The target is small ribosomal subunit protein uS7 from Chloroherpeton thalassium.

Target sequence: MRRKAASKRLTLTDQRFNDEIIYRLINAVMIDGKKSVATKVVYDAMDIVGEKSEESALDVFHKAMTNISPVVEVRGKRVGGATYQIPMEVRAERRVALALRWLKKYSESRSGKSMATRLAAEILDASNSQGSAVKKREEVHKMAEANKAFSHFRF

Starting binder sequence: SYEEFLSMTPEEGKLFTALSQLMVKIYLELKAKFEAEGGSEEEFEAAFHKAFLKARKVYKKKMAKIQAANQ

The predicted pose of the binder on its target:
Amino acid sequence: MRRKAASKRLTLTDQRFNDEIIYRLINAVMIDGKKSVATKVVYDAMDIVGEKSEESALDVFHKAMTNISPVVEVRGKRVGGATYQIPMEVRAERRVALALRWLKKYSESRSGKSMATRLAAEILDASNSQGSAVKKREEVHKMAEANKAFSHFRF
Amino acid sequence: SYEEFLSMTPEEGKLFTALSQLMVKIYLELKAKFEAEGGSEEEFEAAFHKAFLKARKVYKKKMAKIQAANQ
């Protein structure tokens, strides 16, 4: 029986950092298939991050992604028109997807002139466990904790 | 419990879900208040338990009405 080796997987990376998660961020930011515009936004943001940090921009970015990535969430199960709320561990692939979604969403919500500036600010805040994307993670975790705590009570 | 939920009629399940979601909301509100005001964990647990007992009374009363209406 033959197993697939990790070297057989297609891993798509960006051209500047050779990083899979940066590649995915470019795709998440992309509007109307305009990949070159999204790439410039992300790379300009990374330039700003690098200027404002003593660590490399890529290291700061991955720290931010870790701090945004949720480990638990609440999932609903539908039974007969009603929904039972279940706290569940978040699968690894979904953790990255949610972190990128929140990073984009909360960067877009910031005040500031350019998307690059707003994205850089959110990345920097998240690397220090601050900012709206990290707050979203904590909200999701608190909801999961509340559902877990209540599951031990019986009506 | 999930097993109890699986045995419920749709009407029973909707009541359980509504009160469960309310209890989660109350838990989060009390927890935030506890953290902001510096109260003890014992005070938080007592406040939540008091709210839970009120919700259980409402749940049992409404559940009994649903079950009586079904037979």

All structures and binding effects described here are computed predictions, and nothing has been measured.

## Variant 1

The edits F48L, A55Y and Y59I put this variant behind the template, here the starting design, in the prediction. All lie in binder helix 3. In the template, F48 rests against target F153, while Y59 lies on target F155 and A55 just grazes it. The variant cannot be placed reliably on the target. Losing aromatic rings or crowding position 55 could each be responsible.

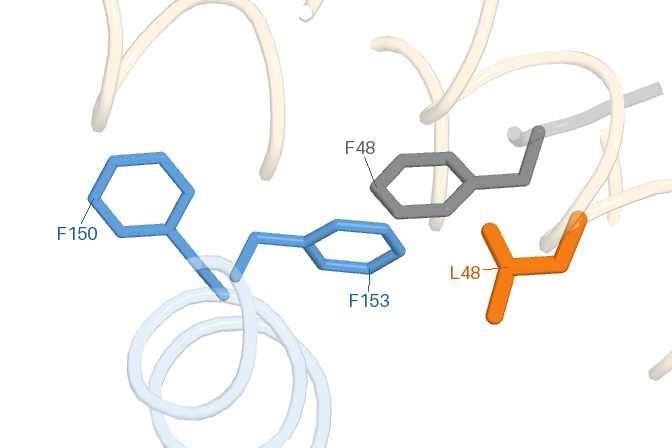
Binder edit F48L near target F150 and F153, with the old side chain in gray, the new one in orange and target residues in blue. Only one of the repeated predictions is pictured each time, with dashes for its possible hydrogen bonds; the text follows the consensus of the predictions, so the two can differ.

## Variant 2

Together, Y2V, T17Y and Y27F are predicted to destabilize the complex. Binder Y2, in helix 1, contacts target K77 and Y84 and makes a backbone hydrogen bond to Y84. In helix 2, T17 hydrogen-bonds to the backbone of target T83, and Y27 covers target A146 and A149. No dependable binding geometry emerges, and the combined edits do not reveal which site matters most.

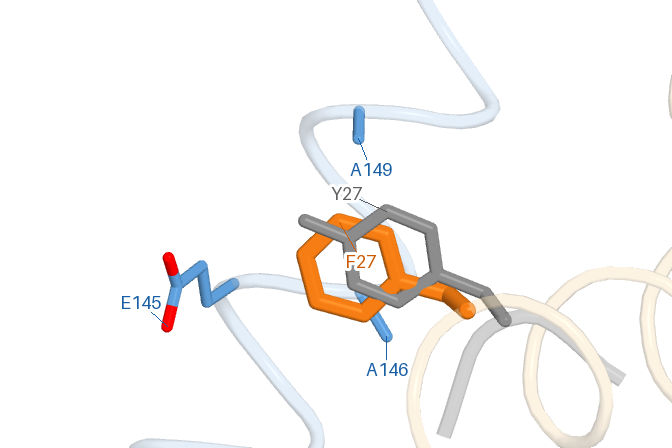
Y27F beside target E145, A146 and A149.

## Variant 3

With S1G, Y2Q and Y27M, the design comes out behind in the prediction. Binder S1 only brushes target Y84, but both tyrosines lay broad rings on the target. Flexible glutamine and methionine may replace those surfaces poorly, although the variant's position is too uncertain to show this.

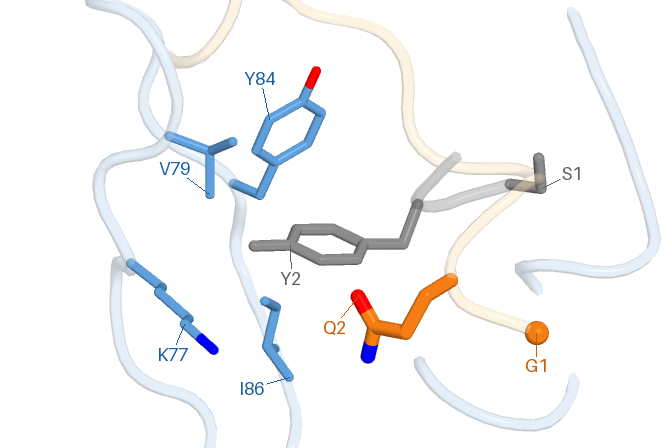
Y2Q and S1G with target K77, V79, Y84 and I86.

## Variant 4

A55F comes out about level with the template in the prediction and is not kept. The helix 3 alanine is at the fringe of target F155, and the larger ring finds no consistent partner. Elsewhere, binder Y27 gains contact and a hydrogen bond with target E145, while binder F52 loses target F150. These shifts may offset each other.

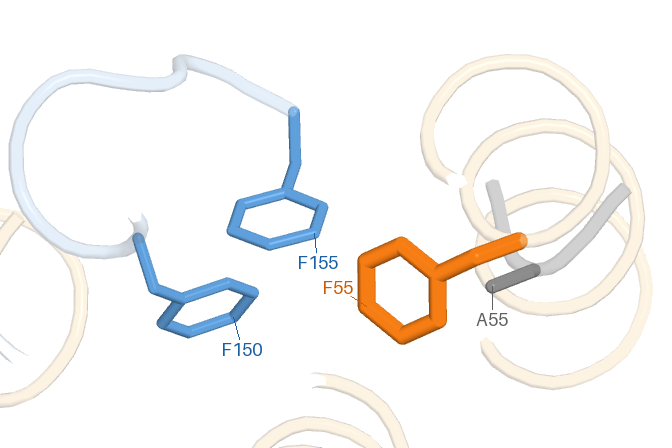
A55F near target F150 and F155.

## Variant 5

The combination S1D, S20F and F52G is predicted to destabilize the complex. Binder F52, in helix 3, sits among target F150, F153, R154 and F155, and the small S20 of helix 2 lies against F150. The new contacts cannot be determined. Glycine removes the ring and tends to weaken helices, while phenylalanine at 20 may be hard to accommodate.

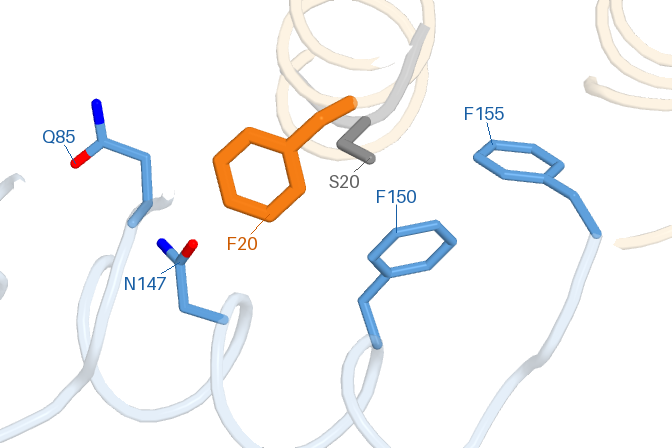
S20F, overlaid on the template's pose, with target Q85, N147, F150 and F155.

## Variant 6

L19W alone falls behind in the prediction. The leucine, in binder helix 2, nestles against target F155, whereas the tryptophan variant has no well-defined place on the target. Both side chains are hydrophobic, so the likely problem is shape: a large, rigid indole may not fit where leucine does.

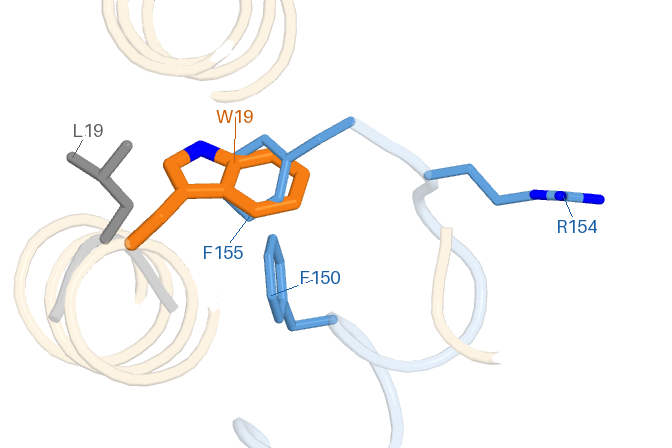
L19W, superimposed on the template's pose, near target F150, R154 and F155.

## Variant 7

The charge reversal K60E is predicted to destabilize the complex. Binder K60, in helix 3, makes only glancing contact with target F155, yet the glutamate variant cannot be positioned reliably. F155 ends the target chain, so one plausible explanation is that its terminal carboxylate favors a nearby positive charge and repels a negative one.

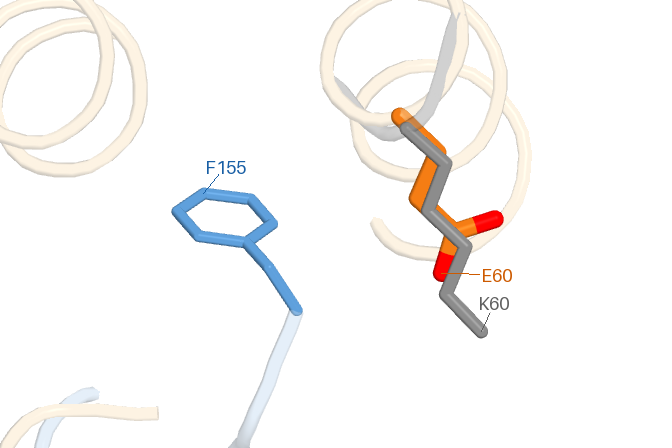
K60E, overlaid on the template's pose, beside target F155.

## Variant 8

F52R leaves the design behind the template in the prediction. The binder's ring had been surrounded by target F150, F153, R154 and F155, and with arginine the binding arrangement is unresolved. This single edit suggests that the largely aromatic patch prefers a nonpolar ring to a flexible, charged side chain.

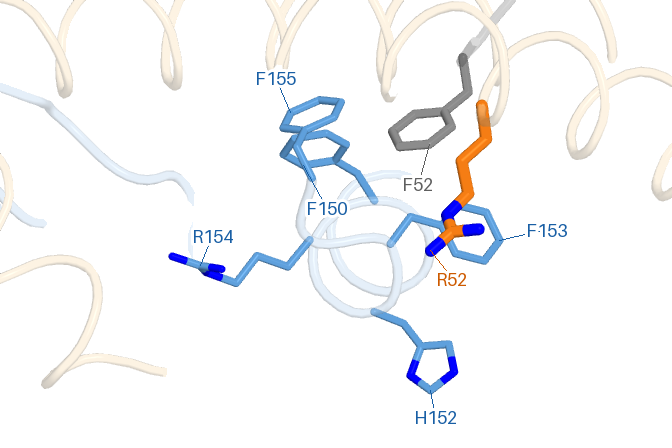
F52R among target F150, H152, F153, R154 and F155.

## Variant 9

Combining L19A, S20A and F52S is predicted to destabilize the complex. Binder L19 contacts target F155, S20 contacts target F150, and F52 reaches both. Smaller side chains probably leave these target rings poorly covered, but there is no trustworthy model of the variant's interface to confirm it.

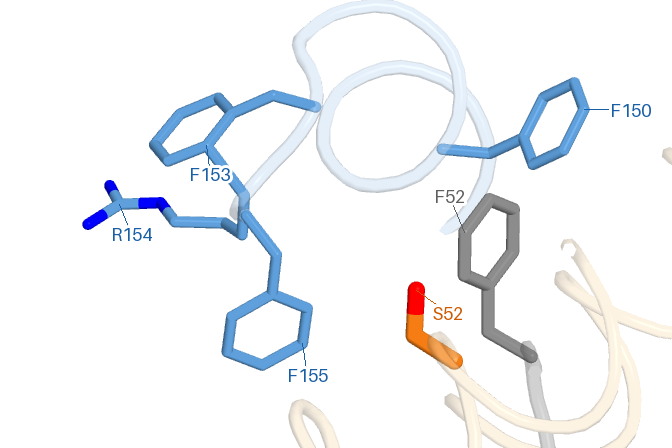
F52S with target F150, F153, R154 and F155.

## Variant 10

The variant carrying S1E, L6R and Y27K comes out behind in the prediction. In the template, binder L6 in helix 1 meets target V79, Y27 lies over target A146 and A149, and S1 contributes little contact. The variant's placement is uncertain. Charged side chains may be poor partners for these nonpolar surfaces, though no edit is tested separately.

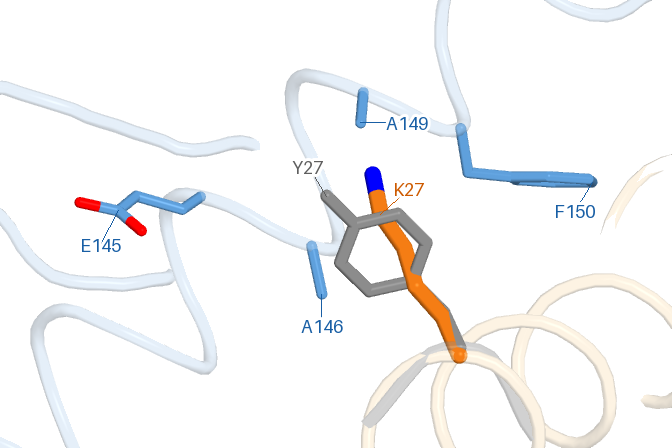
Y27K, placed on the template's pose, near target E145, A146, A149 and F150.

## Variant 11

Y2I, F52Y and Y59F together are predicted to destabilize the complex. Isoleucine removes the binder ring beside target K77 and Y84. The other edits merely add or remove a hydroxyl near target F155, yet no reliable arrangement is found. The loss may come from position 2, from burying a hydroxyl at 52, or from the change at 59.

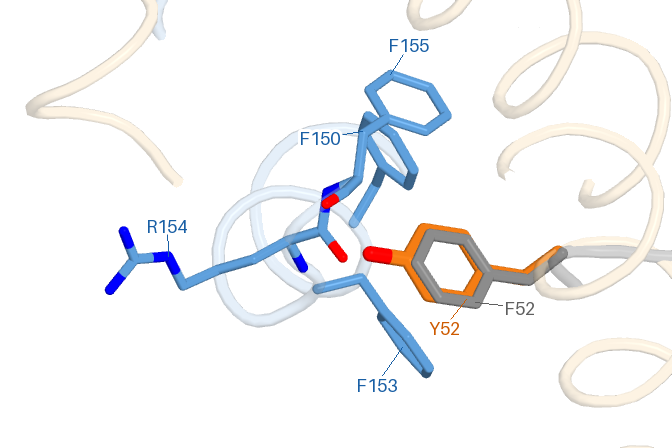
F52Y, overlaid on the template's pose, among target F150, F153, R154 and F155.

## Variant 12

F48Y comes out far ahead in the prediction and becomes the new template. The tyrosine in binder helix 3 leans on target F153, just as phenylalanine did. Elsewhere, binder F16 gains target F150, Y27 gains target E145, and E35 forms a salt bridge with target K142. Binder Y2 loses its backbone hydrogen bond to target Y84, and F52 loses contact with F150.

The hydroxyl has no identified hydrogen-bond partner on the target, so local contacts do not explain the large gain. A subtle reseating of the binder helices is one possibility.

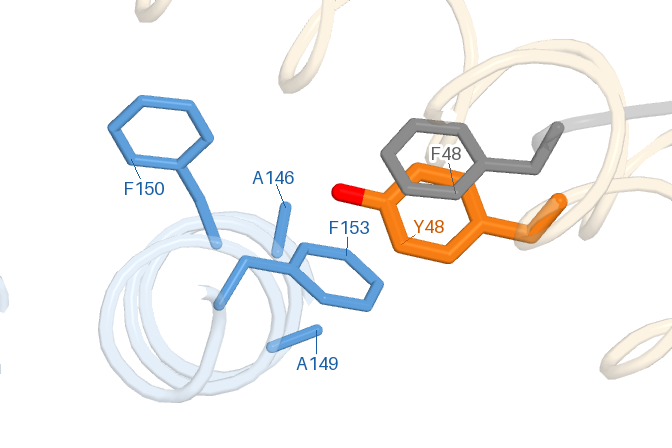
F48Y with target A146, A149, F150 and F153.

## Variant 13

M23Q is predicted to destabilize the complex severely relative to the F48Y template. Binder M23, in helix 2, presses against target F150, and the glutamine variant has no dependable bound position. The side chains are similar in length, which points to polarity as the cause. An amide beside this ring may shed water without finding replacement hydrogen bonds.

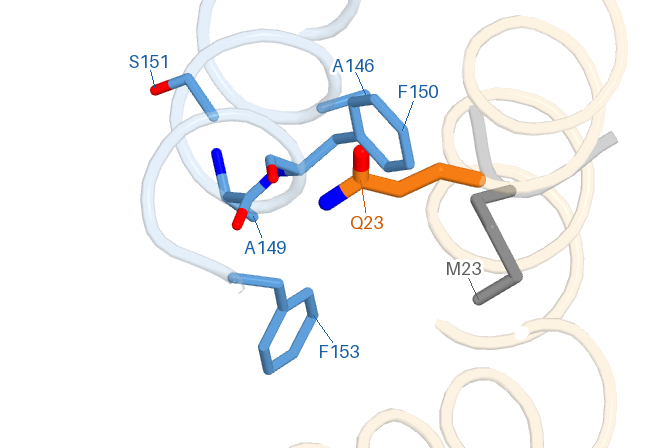
M23Q, superimposed on the template's pose, near target A146, A149, F150, S151 and F153.

## Variant 14

With E4T, L19Q and S20T, the design falls far behind in the prediction. The binder sits differently on the target. Its L19 had contacted target F150 and F155, but Q19 has no persistent partner. T20 leaves F150, touches target Q85 and hydrogen-bonds to target N147, while position 4 lacks stable contact both before and after. The new polar interactions probably fail to compensate for lost hydrophobic packing.

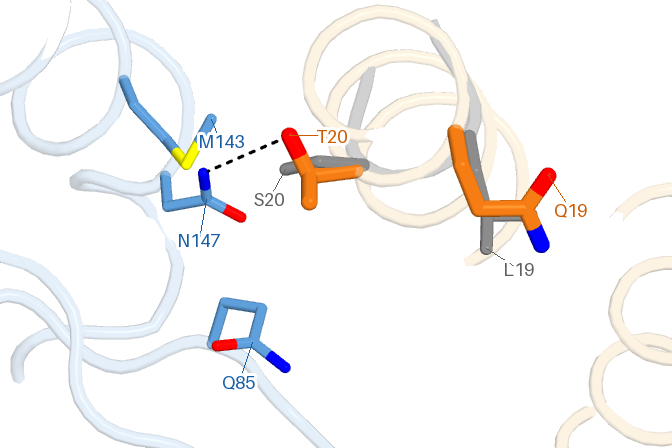
S20T and L19Q, with the old binder overlaid on the new pose, near target Q85, M143 and N147.

## Variant 15

On its own, Y27M is predicted to destabilize the complex greatly. Binder Y27 spans E145, A146 and A149 on the target helix, and the methionine variant cannot be located there with any assurance. The small alanines plausibly leave a shallow surface that tyrosine covers well, with its hydroxyl near the glutamate. The earlier changes at this position, all made alongside other edits, also fell behind.

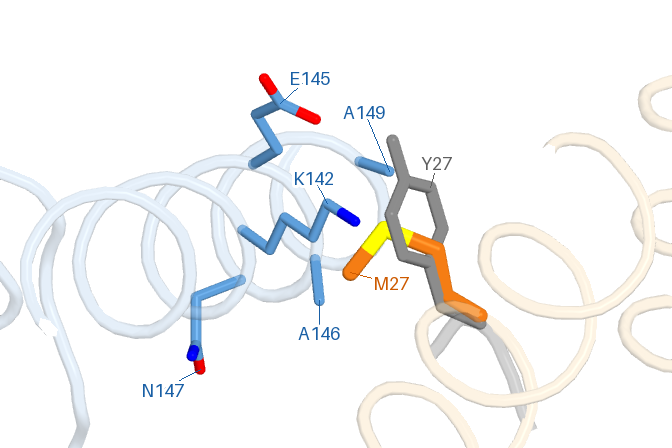
Y27M, overlaid on the template's pose, with target K142, E145, A146, N147 and A149.

## Variant 16

L6E, S20Q and R56K leave predicted stability about unchanged, so the F48Y template stays. Binder Q20 keeps target F150, adds Y84 and Q85, and hydrogen-bonds to N147 and the Q85 backbone. Binder Y2 also gains a hydrogen bond to target K77.

However, E6 gives up target V79 and only skims K77. In helix 3, K56 retains target F155 but loses the arginine's hydrogen bond to the backbone of target R154. Gains and losses may cancel, and position 20 evidently can hold a longer polar side chain in this combination.

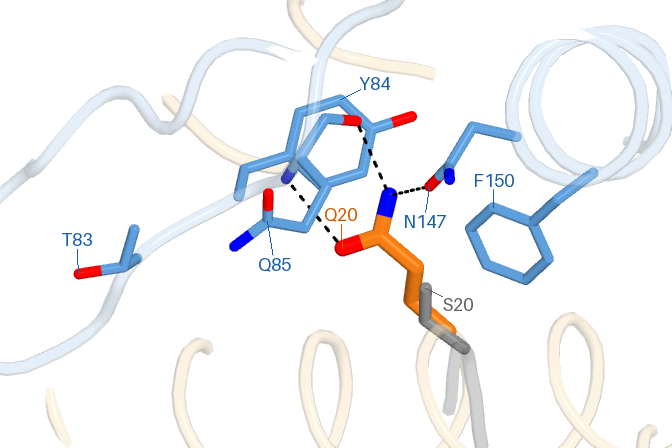
S20Q among target T83, Y84, Q85, N147 and F150.

## Variant 17

T9N, H49K and K60R together are predicted to stabilize the complex, and all are carried into the template. Position 9, in a binder loop, has no lasting target contact either way. In helix 3, K49 touches target F153 more lightly than histidine did, and Y59 loses target F155.

Where K60 simply lay against F155, R60 hydrogen-bonds to its backbone. That fits the earlier K60E result and the idea of a positive group near the target's chain end, but the gain cannot be assigned to R60 alone.

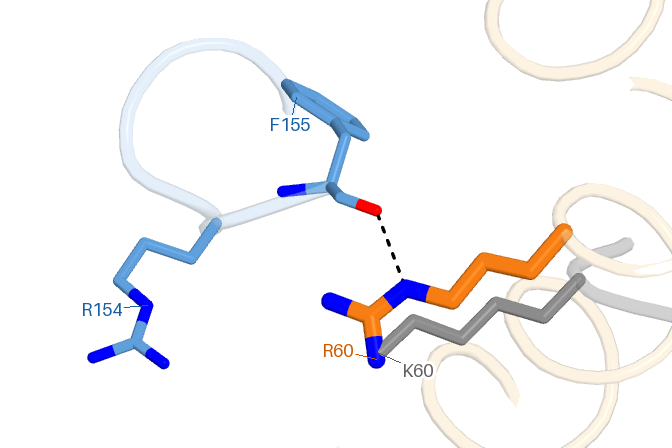
K60R beside target R154 and F155.

## Variant 18

The set F5Y, L19I and F52S comes out far behind the updated template in the prediction. Binder F5, in helix 1, fits against target V79, A82, T83 and Y84. L19 contacts target F150 and F155, and F52 contacts F153 and F155. The variant yields no reliable interface. Removing the ring at 52 is a likely contributor, but the added hydroxyl at 5 and altered branching at 19 may also matter.

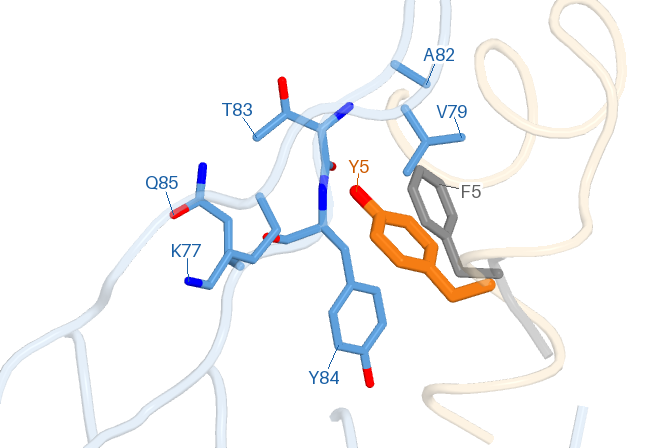
F5Y, overlaid on the template's pose, with target K77, V79, A82, T83, Y84 and Q85.

## The resulting design

The best design is variant 17, which carries T9N, F48Y, H49K and K60R. It comes out far ahead of the starting design in the prediction, and its interface is modelled with confidence.

Final binder sequence: SYEEFLSMNPEEGKLFTALSQLMVKIYLELKAKFEAEGGSEEEFEAAYKKAFLKARKVYRKKMAKIQAANQ

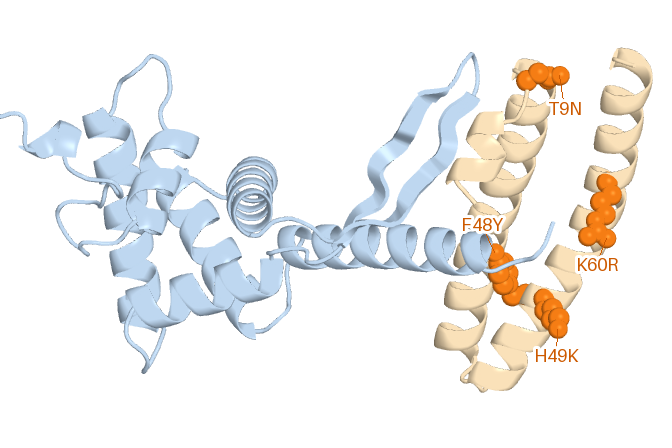
The whole final complex, with the target in pale blue, the binder in pale orange and side chains that differ from the start as orange spheres.

## What the predictions favor

The predictions favor a close hydrophobic fit around target F150, F153 and F155, supplied by binder F16, L19, M23, Y48 and F52. Single edits support leucine over tryptophan at 19, methionine over glutamine at 23, phenylalanine over arginine at 52, and tyrosine over phenylalanine at 48. At the edge of this patch, binder R56 and R60 donate hydrogen bonds to the backbone of target R154 and F155.

Along the target helix, the predictions favor tyrosine at binder position 27, covering A146 and A149 and hydrogen-bonding to E145. Binder V24 and L28 add nonpolar contact with target M143 and A146, while binder K31 and E35 form salt bridges with target E145 and K142, respectively. On the target strands, binder Y2 and F5 supply rings around Y84, and binder T17 hydrogen-bonds to the T83 backbone, though these positions are never varied alone.

The changes to avoid are those that remove the rings at 27 or 52, add polarity at 23, add bulk at 19 or put a negative charge at 60. Extra bulk at 55 brings no predicted benefit, and new hydrogen bonds from position 20 bring no net gain in the combinations tried.